# Exploring a nanobody interface with an EthD domain-containing protein

The target is an EthD domain-containing protein: MTESQPKREALLALTNPVEGKDAEFKEWYWGTHIPEILALPGFVAARRYRAADSAPDGPHRYTTIYEVEGSATEALDRLFTAGLGMSDTLDLTTLVMIPLVAEG

The starting nanobody, numbered sequentially rather than by an antibody scheme, is: QVQLQESGGGLVQPGGSLRLSCAASGSFLGIGFRGWYRQAPGKQREQVATIYKGGTTDYADSVKGRFTISRDNAKNTVYLQMNSLKPEDTAVYYCNAFLVGLDGIYRTSWGQGTQVTVSS

Modelled complex:
């Protein structure tokens, strides 16, 4: 069995701020929440994106792609088990999270 | 598909108690967290209580010490015990669950809501 490098999977987090709370959401999400997630086993990096100006009507304004070492589904389970607090500036009504594996 | 069904709402006097229930049914692979939100007339929907997969709970400051979230995993049901109710607790209460469907995607699912009215 050859394990040349740790397998990388990804976790796609699709988020919106609560209406009127965009600035507070960004401050909390980038400044507090992402660092807390990156301290959990298996989360190695995060890249934050926002919807392009050319696509203003998409369902999510902000997307974060987490790089995961090992299984993304197991990492997500650890995230929910850890019970990290969430800001009331995150709109939970539209939240989507998608584990991803490398295709190739 | 997942369906969430609330029950237990009603009219109660100030200082009274109610117990809300929310049963999850349908096809899903797991639950990340479950909780309760409420929306009063003319206000935005606000988080009331959340219970995470590991059992940790969070509450809004306005309900701490009066409301308790709990669950029965065998029945896929979450509860909200509401004590010492006040007129400002009057709202439609919505159950939610952040769960993974058969497609492997975690999404929030919501119930239709149950009315709680606290008045003399």
């Amino acid at each position: 069995m050859t394990e040349s490098q740790p397998k990388r999977e990804a976790l796609l987090a699709l988020t919106n701020p609560v209406e009127g709370k965009d600035a507070e959401f960004k401050e909390w999400y980038w400044g507090t929440h992402i660092p807390e997630i990156l301290a959990l086993p298996g989360f190695v990096a995060a890249r934050r994106y926002r919807a392009a100006d050319s696509a203003p009507d998409g369902p999510h304004r902000y997307t974060t792609i987490y790089e995961v070492e090992g299984s993304a589904t197991e990492a997500l389970d650890r995230l929910f088990t850890a019970g990290l607090g969430m800001s009331d500036t995150l709109d939970l009504t539209t939240l989507v999270m998608i584990p991803l594996v490398a295709e190739g | 598909q997942v369906q969430l069904q609330e029950s237990g709402g009603g009219l109660v006097q100030p200082g009274g108690s109610l117990r809300l229930s929310c049963a999850a049914s349908g096809s899903f692979l797991g639950i990340g967290f479950r909780g309760w939100y409420r929306q009063a007339p003319g206000k935005q929907r606000e988080q009331v209580a959340t219970i995470y997969k590991g059992g940790t709970t969070d509450y809004a400051d306005s309900v701490k010490g009066r409301f308790t979230i709990s669950r029965d995993n065998a029945k896929n049901t979450v509860y909200l015990q509401m004590n010492s109710l006040k007129p400002e607790d009057t709202a439609v209460y919505y159950c939610n669950a952040f769960l993974v469907g058969l497609d492997g995607i975690y999404r929030t699912s919501w119930g239709q809501g149950t009315q709680v009215t606290v008045s003399s």

Nothing here is measured; every structure and outcome is a computed prediction.

Mutant 1. Think of glycine 54 to threonine, in the binder's CDR2 loop, as a predicted downgrade to binding. Gly54 only grazes the target's Phe80 and Thr81, and the mutant cannot be placed reliably on the target. The loop may need glycine's small size or backbone freedom, so the starting design remains the baseline.

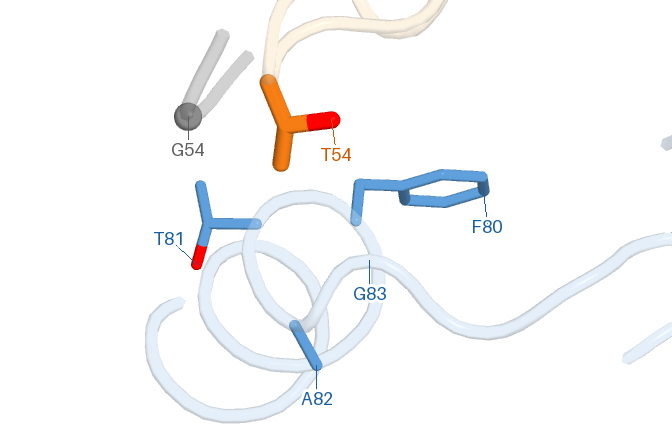
Glycine 54 (old residue, gray) to threonine (new, orange), with target Phe80, Thr81, Ala82 and Gly83 in blue. In every panel, a dashed line is a polar contact in that particular model; the discussion ignores those that don't recur across predictions.

Mutant 2. The binder is altered by aspartate 58 to serine in CDR2 and valine 100 to leucine in CDR3. Its predicted grip is thereby tightened greatly. Asp58 brushes the target's Gly85, Ser58 has no lasting contact, and position 100 has none before or after. The contacts do not explain the gain, but both substitutions enter the baseline.

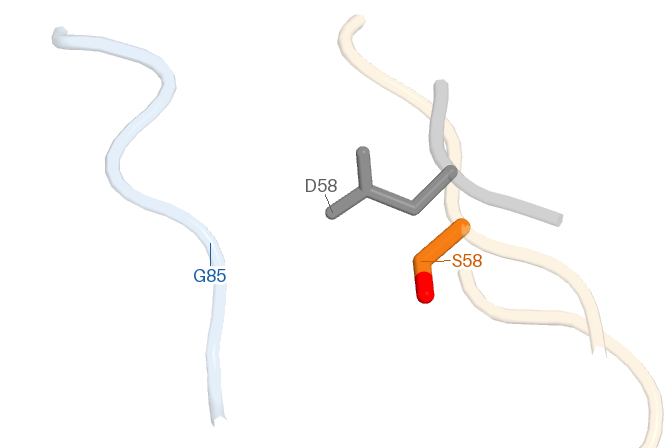
Aspartate 58 to serine, beside target Gly85.

Mutant 3. With tyrosine 52 to arginine in CDR2 and arginine 107 to histidine in CDR3, modelled binding weakens sharply. Arg52 keeps the tyrosine's contact with target Met86 and adds a hydrogen bond to the backbone of target Leu84. Arg107 skims the target's Leu95 and Val96, while His107 reaches only Leu95. Elsewhere, binder Lys53 trades target Phe80 for Thr81, and binder Thr108 loses target Thr93. The new hydrogen bond is apparently not enough, though neither substitution can be blamed alone.

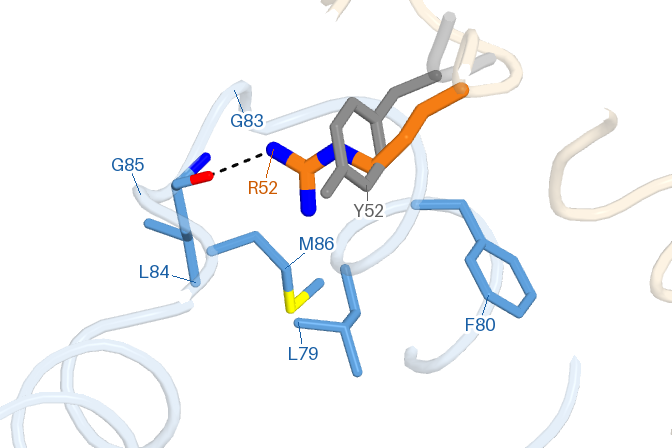
Tyrosine 52 to arginine, among target Phe80, Gly83, Leu84 and Met86.

Mutant 4. In terms of predicted binding, returning serine 58 to aspartate makes the binder inferior to the baseline. Because Leu100 stays, this isolates Ser58 as a contributor to the earlier gain. Neither serine nor aspartate holds a steady target contact here, so any penalty for the negative charge is presumably indirect.

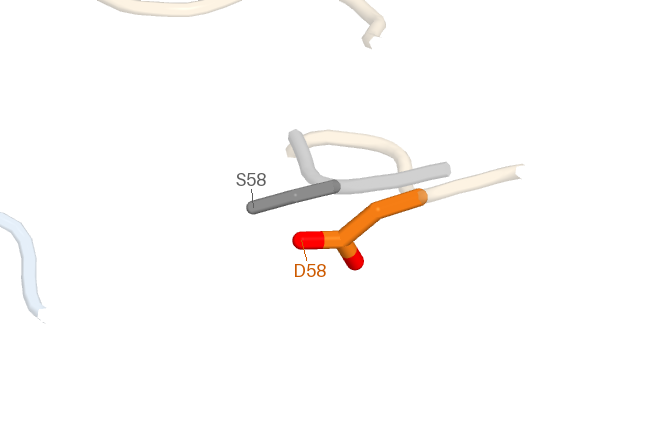
Serine 58 to aspartate, with no target residue near enough to draw.

Mutant 5. What happens to computed binding with leucine 100 to histidine and tyrosine 106 to methionine, both in CDR3, is that it drops steeply. Tyr106 lies against the target's Leu76, Phe80 and Met97, and shares a backbone hydrogen bond with Met97. Methionine keeps all of this except Phe80. His100 lightly meets target Thr73 and Pro99, where leucine has no steady partner, and binder Thr108 loses target Thr93. Losing the aromatic ring is a plausible cost, but His100 may share responsibility.

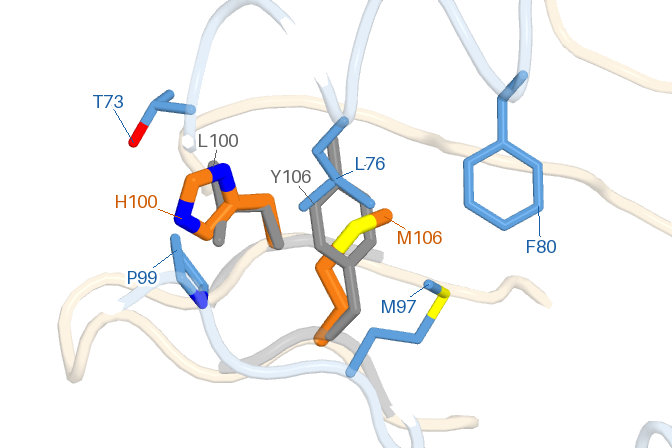
Tyrosine 106 to methionine and leucine 100 to histidine, with target Thr73, Leu76, Phe80, Met97 and Pro99.

Mutant 6. Think of tyrosine 106 to histidine as a major downgrade to predicted binding. Where tyrosine nestles among the target's Leu76, Phe80 and Met97, this mutant yields no dependable bound structure. A smaller, more polar ring probably covers that greasy patch poorly.

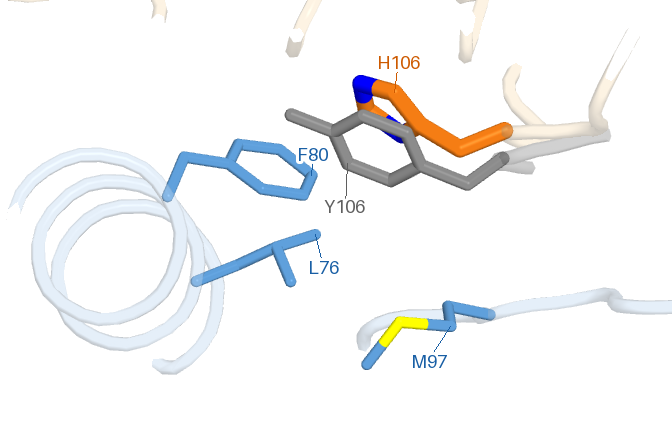
Tyrosine 106 to histidine, with target Leu76, Phe80 and Met97.

Mutant 7. The binder is altered by tyrosine 52 to arginine and, in CDR3, phenylalanine 98 to glycine. Its modelled grip loosens drastically. In the baseline, Tyr52 rests on target Met86, and Phe98 touches target Phe80, Leu95, Val96 and Met97. The mutant's placement is uncertain. Removing the Phe98 ring could leave a hydrophobic cavity, although the arginine may also hurt.

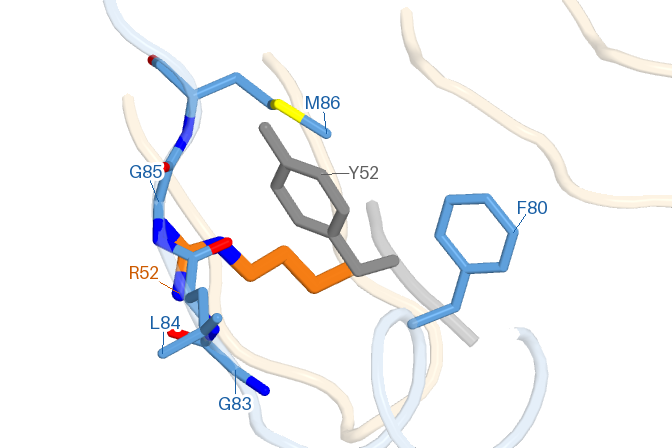
Tyrosine 52 to arginine, laid onto the earlier design's pose, near target Phe80, Gly83, Leu84 and Met86.

Mutant 8. With phenylalanine 98 to tryptophan and isoleucine 105 to tryptophan, both in CDR3, binding is expected to weaken greatly. Phe98 sits in its hydrophobic cluster and Ile105 leans on target Ile98, but the mutant gives no trustworthy arrangement for comparison. Either tryptophan, or both, may be too bulky.

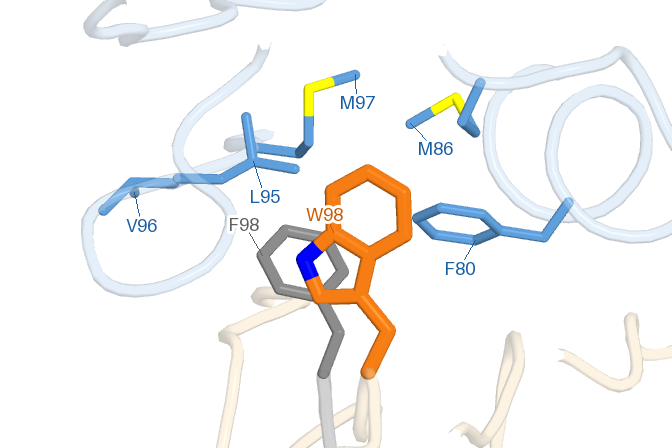
Phenylalanine 98 to tryptophan, among target Phe80, Met86, Leu95, Val96 and Met97.

Mutant 9. In terms of modelled binding, arginine 107 to tryptophan makes the binder far inferior to the baseline. Arginine merely brushes the target's Leu95 and Val96, whereas tryptophan presses against Val96. The contacts do not account for the loss; perhaps this position suits a flexible, charged side chain.

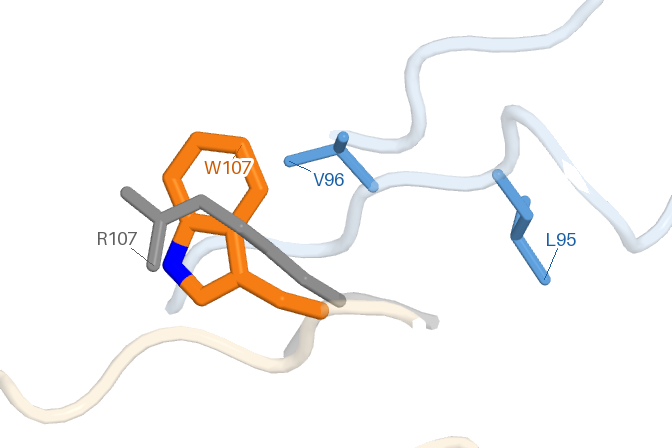
Arginine 107 to tryptophan, beside target Leu95 and Val96.

Mutant 10. What happens to predicted binding with tyrosine 106 to arginine is that it falls a long way. No reliable complex emerges. Arginine is large, but its charge seems a poor match for the nonpolar target residues that tyrosine covers, Leu76, Phe80 and Met97.

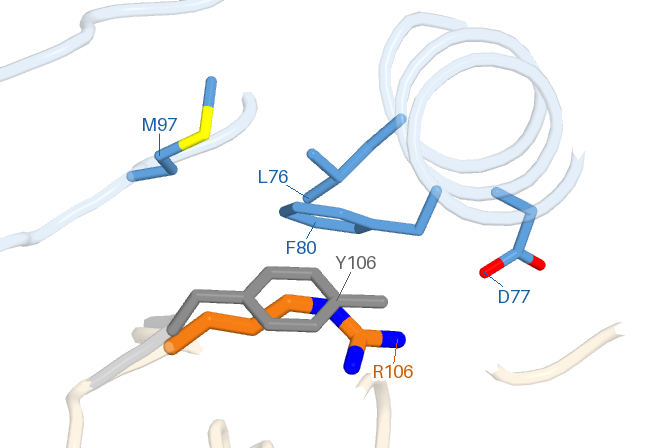
Tyrosine 106 to arginine, with target Leu76, Asp77, Phe80 and Met97.

Mutant 11. Think of lysine 53 to arginine, in CDR2, as a downgrade to computed binding. Both residues form a salt bridge with the target's Asp77 and lie against its Phe80. Arginine adds packing against Asp77, while binder Thr108 slips off target Thr93. The charge is preserved, so the broader side chain may be nudging the fit.

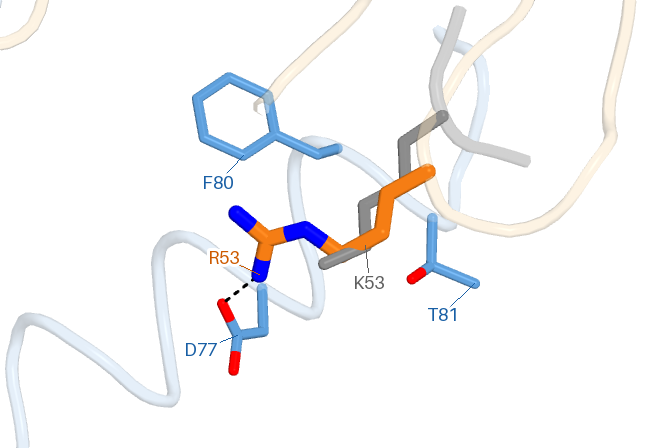
Lysine 53 to arginine, with target Asp77, Phe80 and Thr81.

Mutant 12. The binder is altered by threonine 108 to serine in CDR3. Its predicted grip tightens, and Ser108 joins the baseline. Serine keeps the hydrogen bond to the backbone of target Leu92 but gives up contact with target Thr93. Shedding a methyl group might ease crowding, though the contacts alone show no reason for a gain.

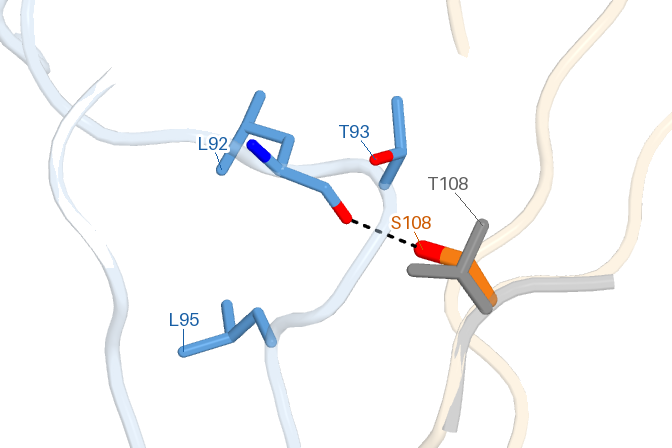
Threonine 108 to serine, near target Leu92, Thr93 and Leu95.

Mutant 13. With tyrosine 106 to lysine, modelled binding weakens severely. The mutant has no clear position on the target. As with arginine, a charged chain is probably a poor replacement for a ring against target Leu76, Phe80 and Met97.

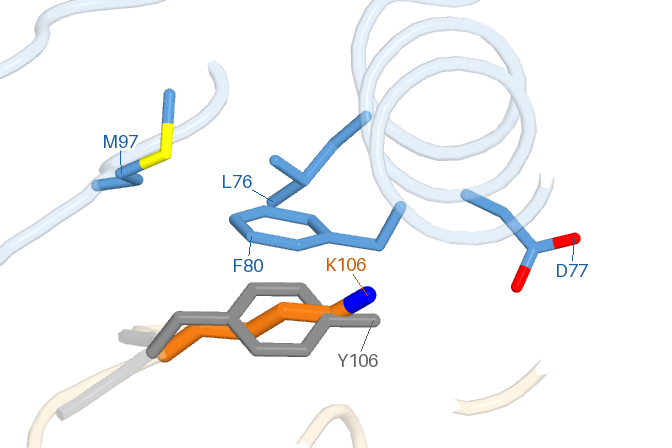
Tyrosine 106 to lysine, with target Leu76, Asp77, Phe80 and Met97.

Mutant 14. In terms of expected binding, tyrosine 52 to glycine leaves the binder far below the baseline. Tyr52 now rests against target Gly83, and without it the bound arrangement is uncertain. This single substitution suggests that the tyrosine matters, whether by covering target surface or by steadying CDR2.

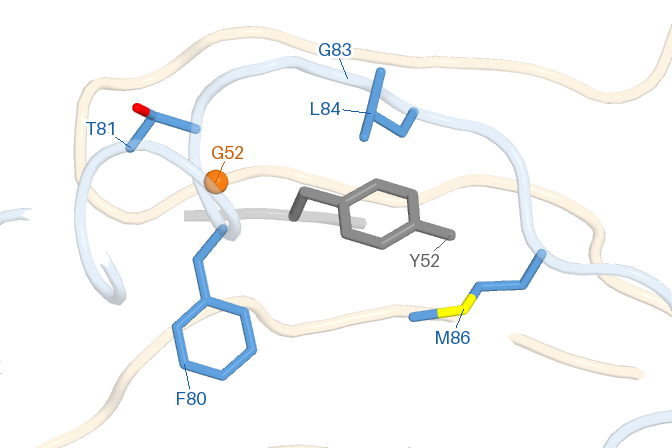
Tyrosine 52 to glycine, near target Phe80, Gly83, Leu84 and Met86.

Mutant 15. What happens to computed binding with tyrosine 52 to serine and arginine 107 to methionine is that it plunges. Ser52 loses the tyrosine's contact with target Gly83 and only grazes Phe80. Met107 settles against target Val96, which arginine just skims. Both positions have already proved sensitive, so either could be responsible.

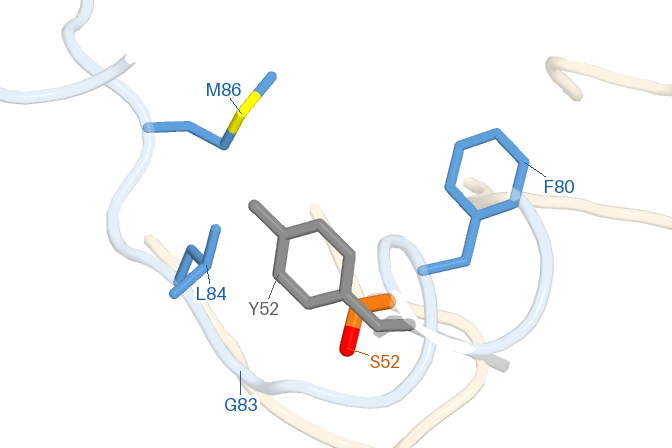
Tyrosine 52 to serine, near target Phe80, Gly83, Leu84 and Met86.

Mutant 16. Think of lysine 53 to proline as a step down in predicted binding. Proline retains contact with target Phe80 but loses both the packing and the salt bridge with target Asp77. That missing charge pair is a likely cause.

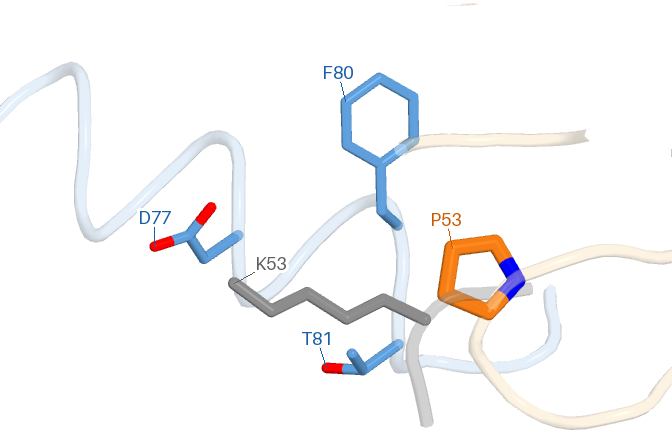
Lysine 53 to proline, with target Asp77, Phe80 and Thr81.

Mutant 17. The binder is altered by glycine 32 to proline in CDR1. Its modelled grip is thereby tightened, making this the new baseline. Glycine scarcely reaches the target's Phe80, whereas proline sits against both Leu76 and Phe80. The neighbors rearrange too: binder Tyr52 gains contact with Phe80 and binder Gly54 forms a backbone hydrogen bond with it. The binder's Lys53, Phe98 and Tyr106 let go of Phe80, and Tyr106 picks up target Pro99. Proline plausibly adds nonpolar surface while stiffening the loop.

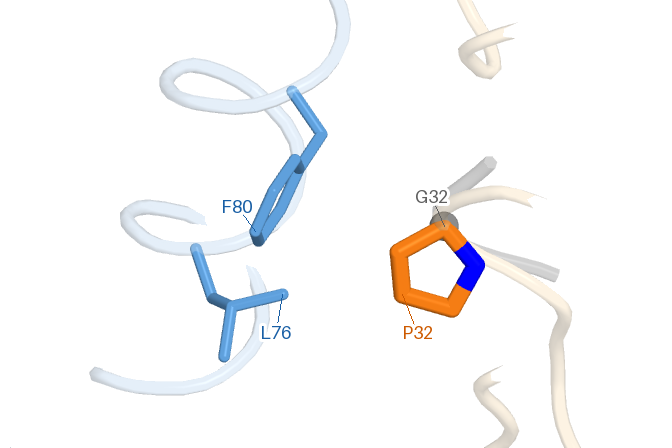
Glycine 32 to proline, beside target Leu76 and Phe80.

Mutant 18. With lysine 53 to glutamate, predicted binding weakens dramatically. The salt bridge gives way to a negative charge beside target Asp77, which probably repels it. Binder Pro32 loses target Leu76, and binder Gly54 loses its hydrogen bond to target Phe80. The binder's Phe98 and Tyr106 regain Phe80, and its Ser108 regains a bond to the backbone of target Leu92, but these apparently do not compensate.

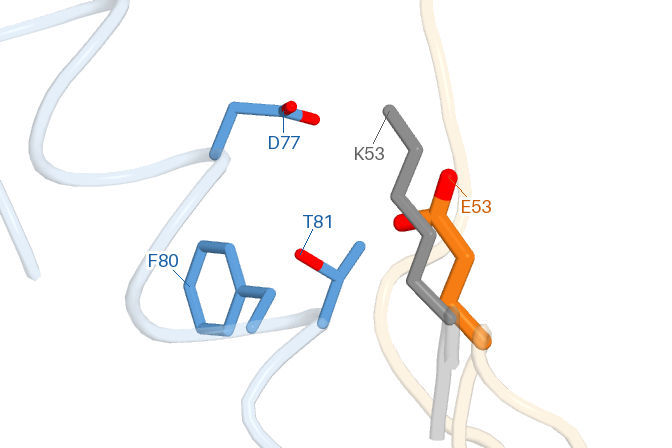
Lysine 53 to glutamate, with target Asp77, Phe80 and Thr81.

The best design overall is mutant 17, which is predicted to bind far better than the start and has a confidently modelled interface. It carries glycine 32 to proline, aspartate 58 to serine, valine 100 to leucine and threonine 108 to serine.

Its sequence is: QVQLQESGGGLVQPGGSLRLSCAASGSFLGIPFRGWYRQAPGKQREQVATIYKGGTTSYADSVKGRFTISRDNAKNTVYLQMNSLKPEDTAVYYCNAFLLGLDGIYRSSWGQGTQVTVSS

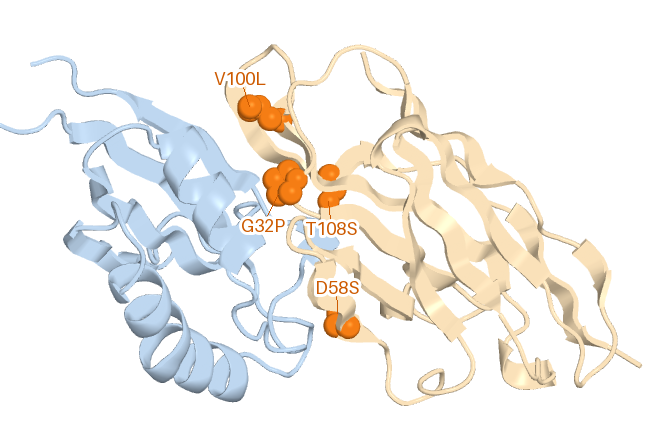
The whole final complex, with the target pale blue, the binder pale orange and side chains that differ from the start as orange spheres.

The predictions favor a binder that covers the target's hydrophobic surface, from helical Leu76 and Phe80 to the strand bearing Met97. The binder's Pro32, Phe33 and Tyr52 gather around target Phe80, its Phe98 meets Leu95 and Met97, and its Ile105 meets Ile98. Framework Tyr37 and Trp110 rest on target Thr93. Binder Tyr106 combines ring packing with a backbone bond to target Met97, and every mutant replacing it fares far worse.

Around that core, the predictions favor lysine at 53 opposite target Asp77, glycine at 54, arginine at 107, and serine at 58 and 108; the value of Leu100 itself remains unsettled. They argue against a negative charge at 53 or 58, histidine or a positive charge at 106, and stripping the ring from 52. Resizing Phe98 also looks risky, although it is only tested alongside other substitutions.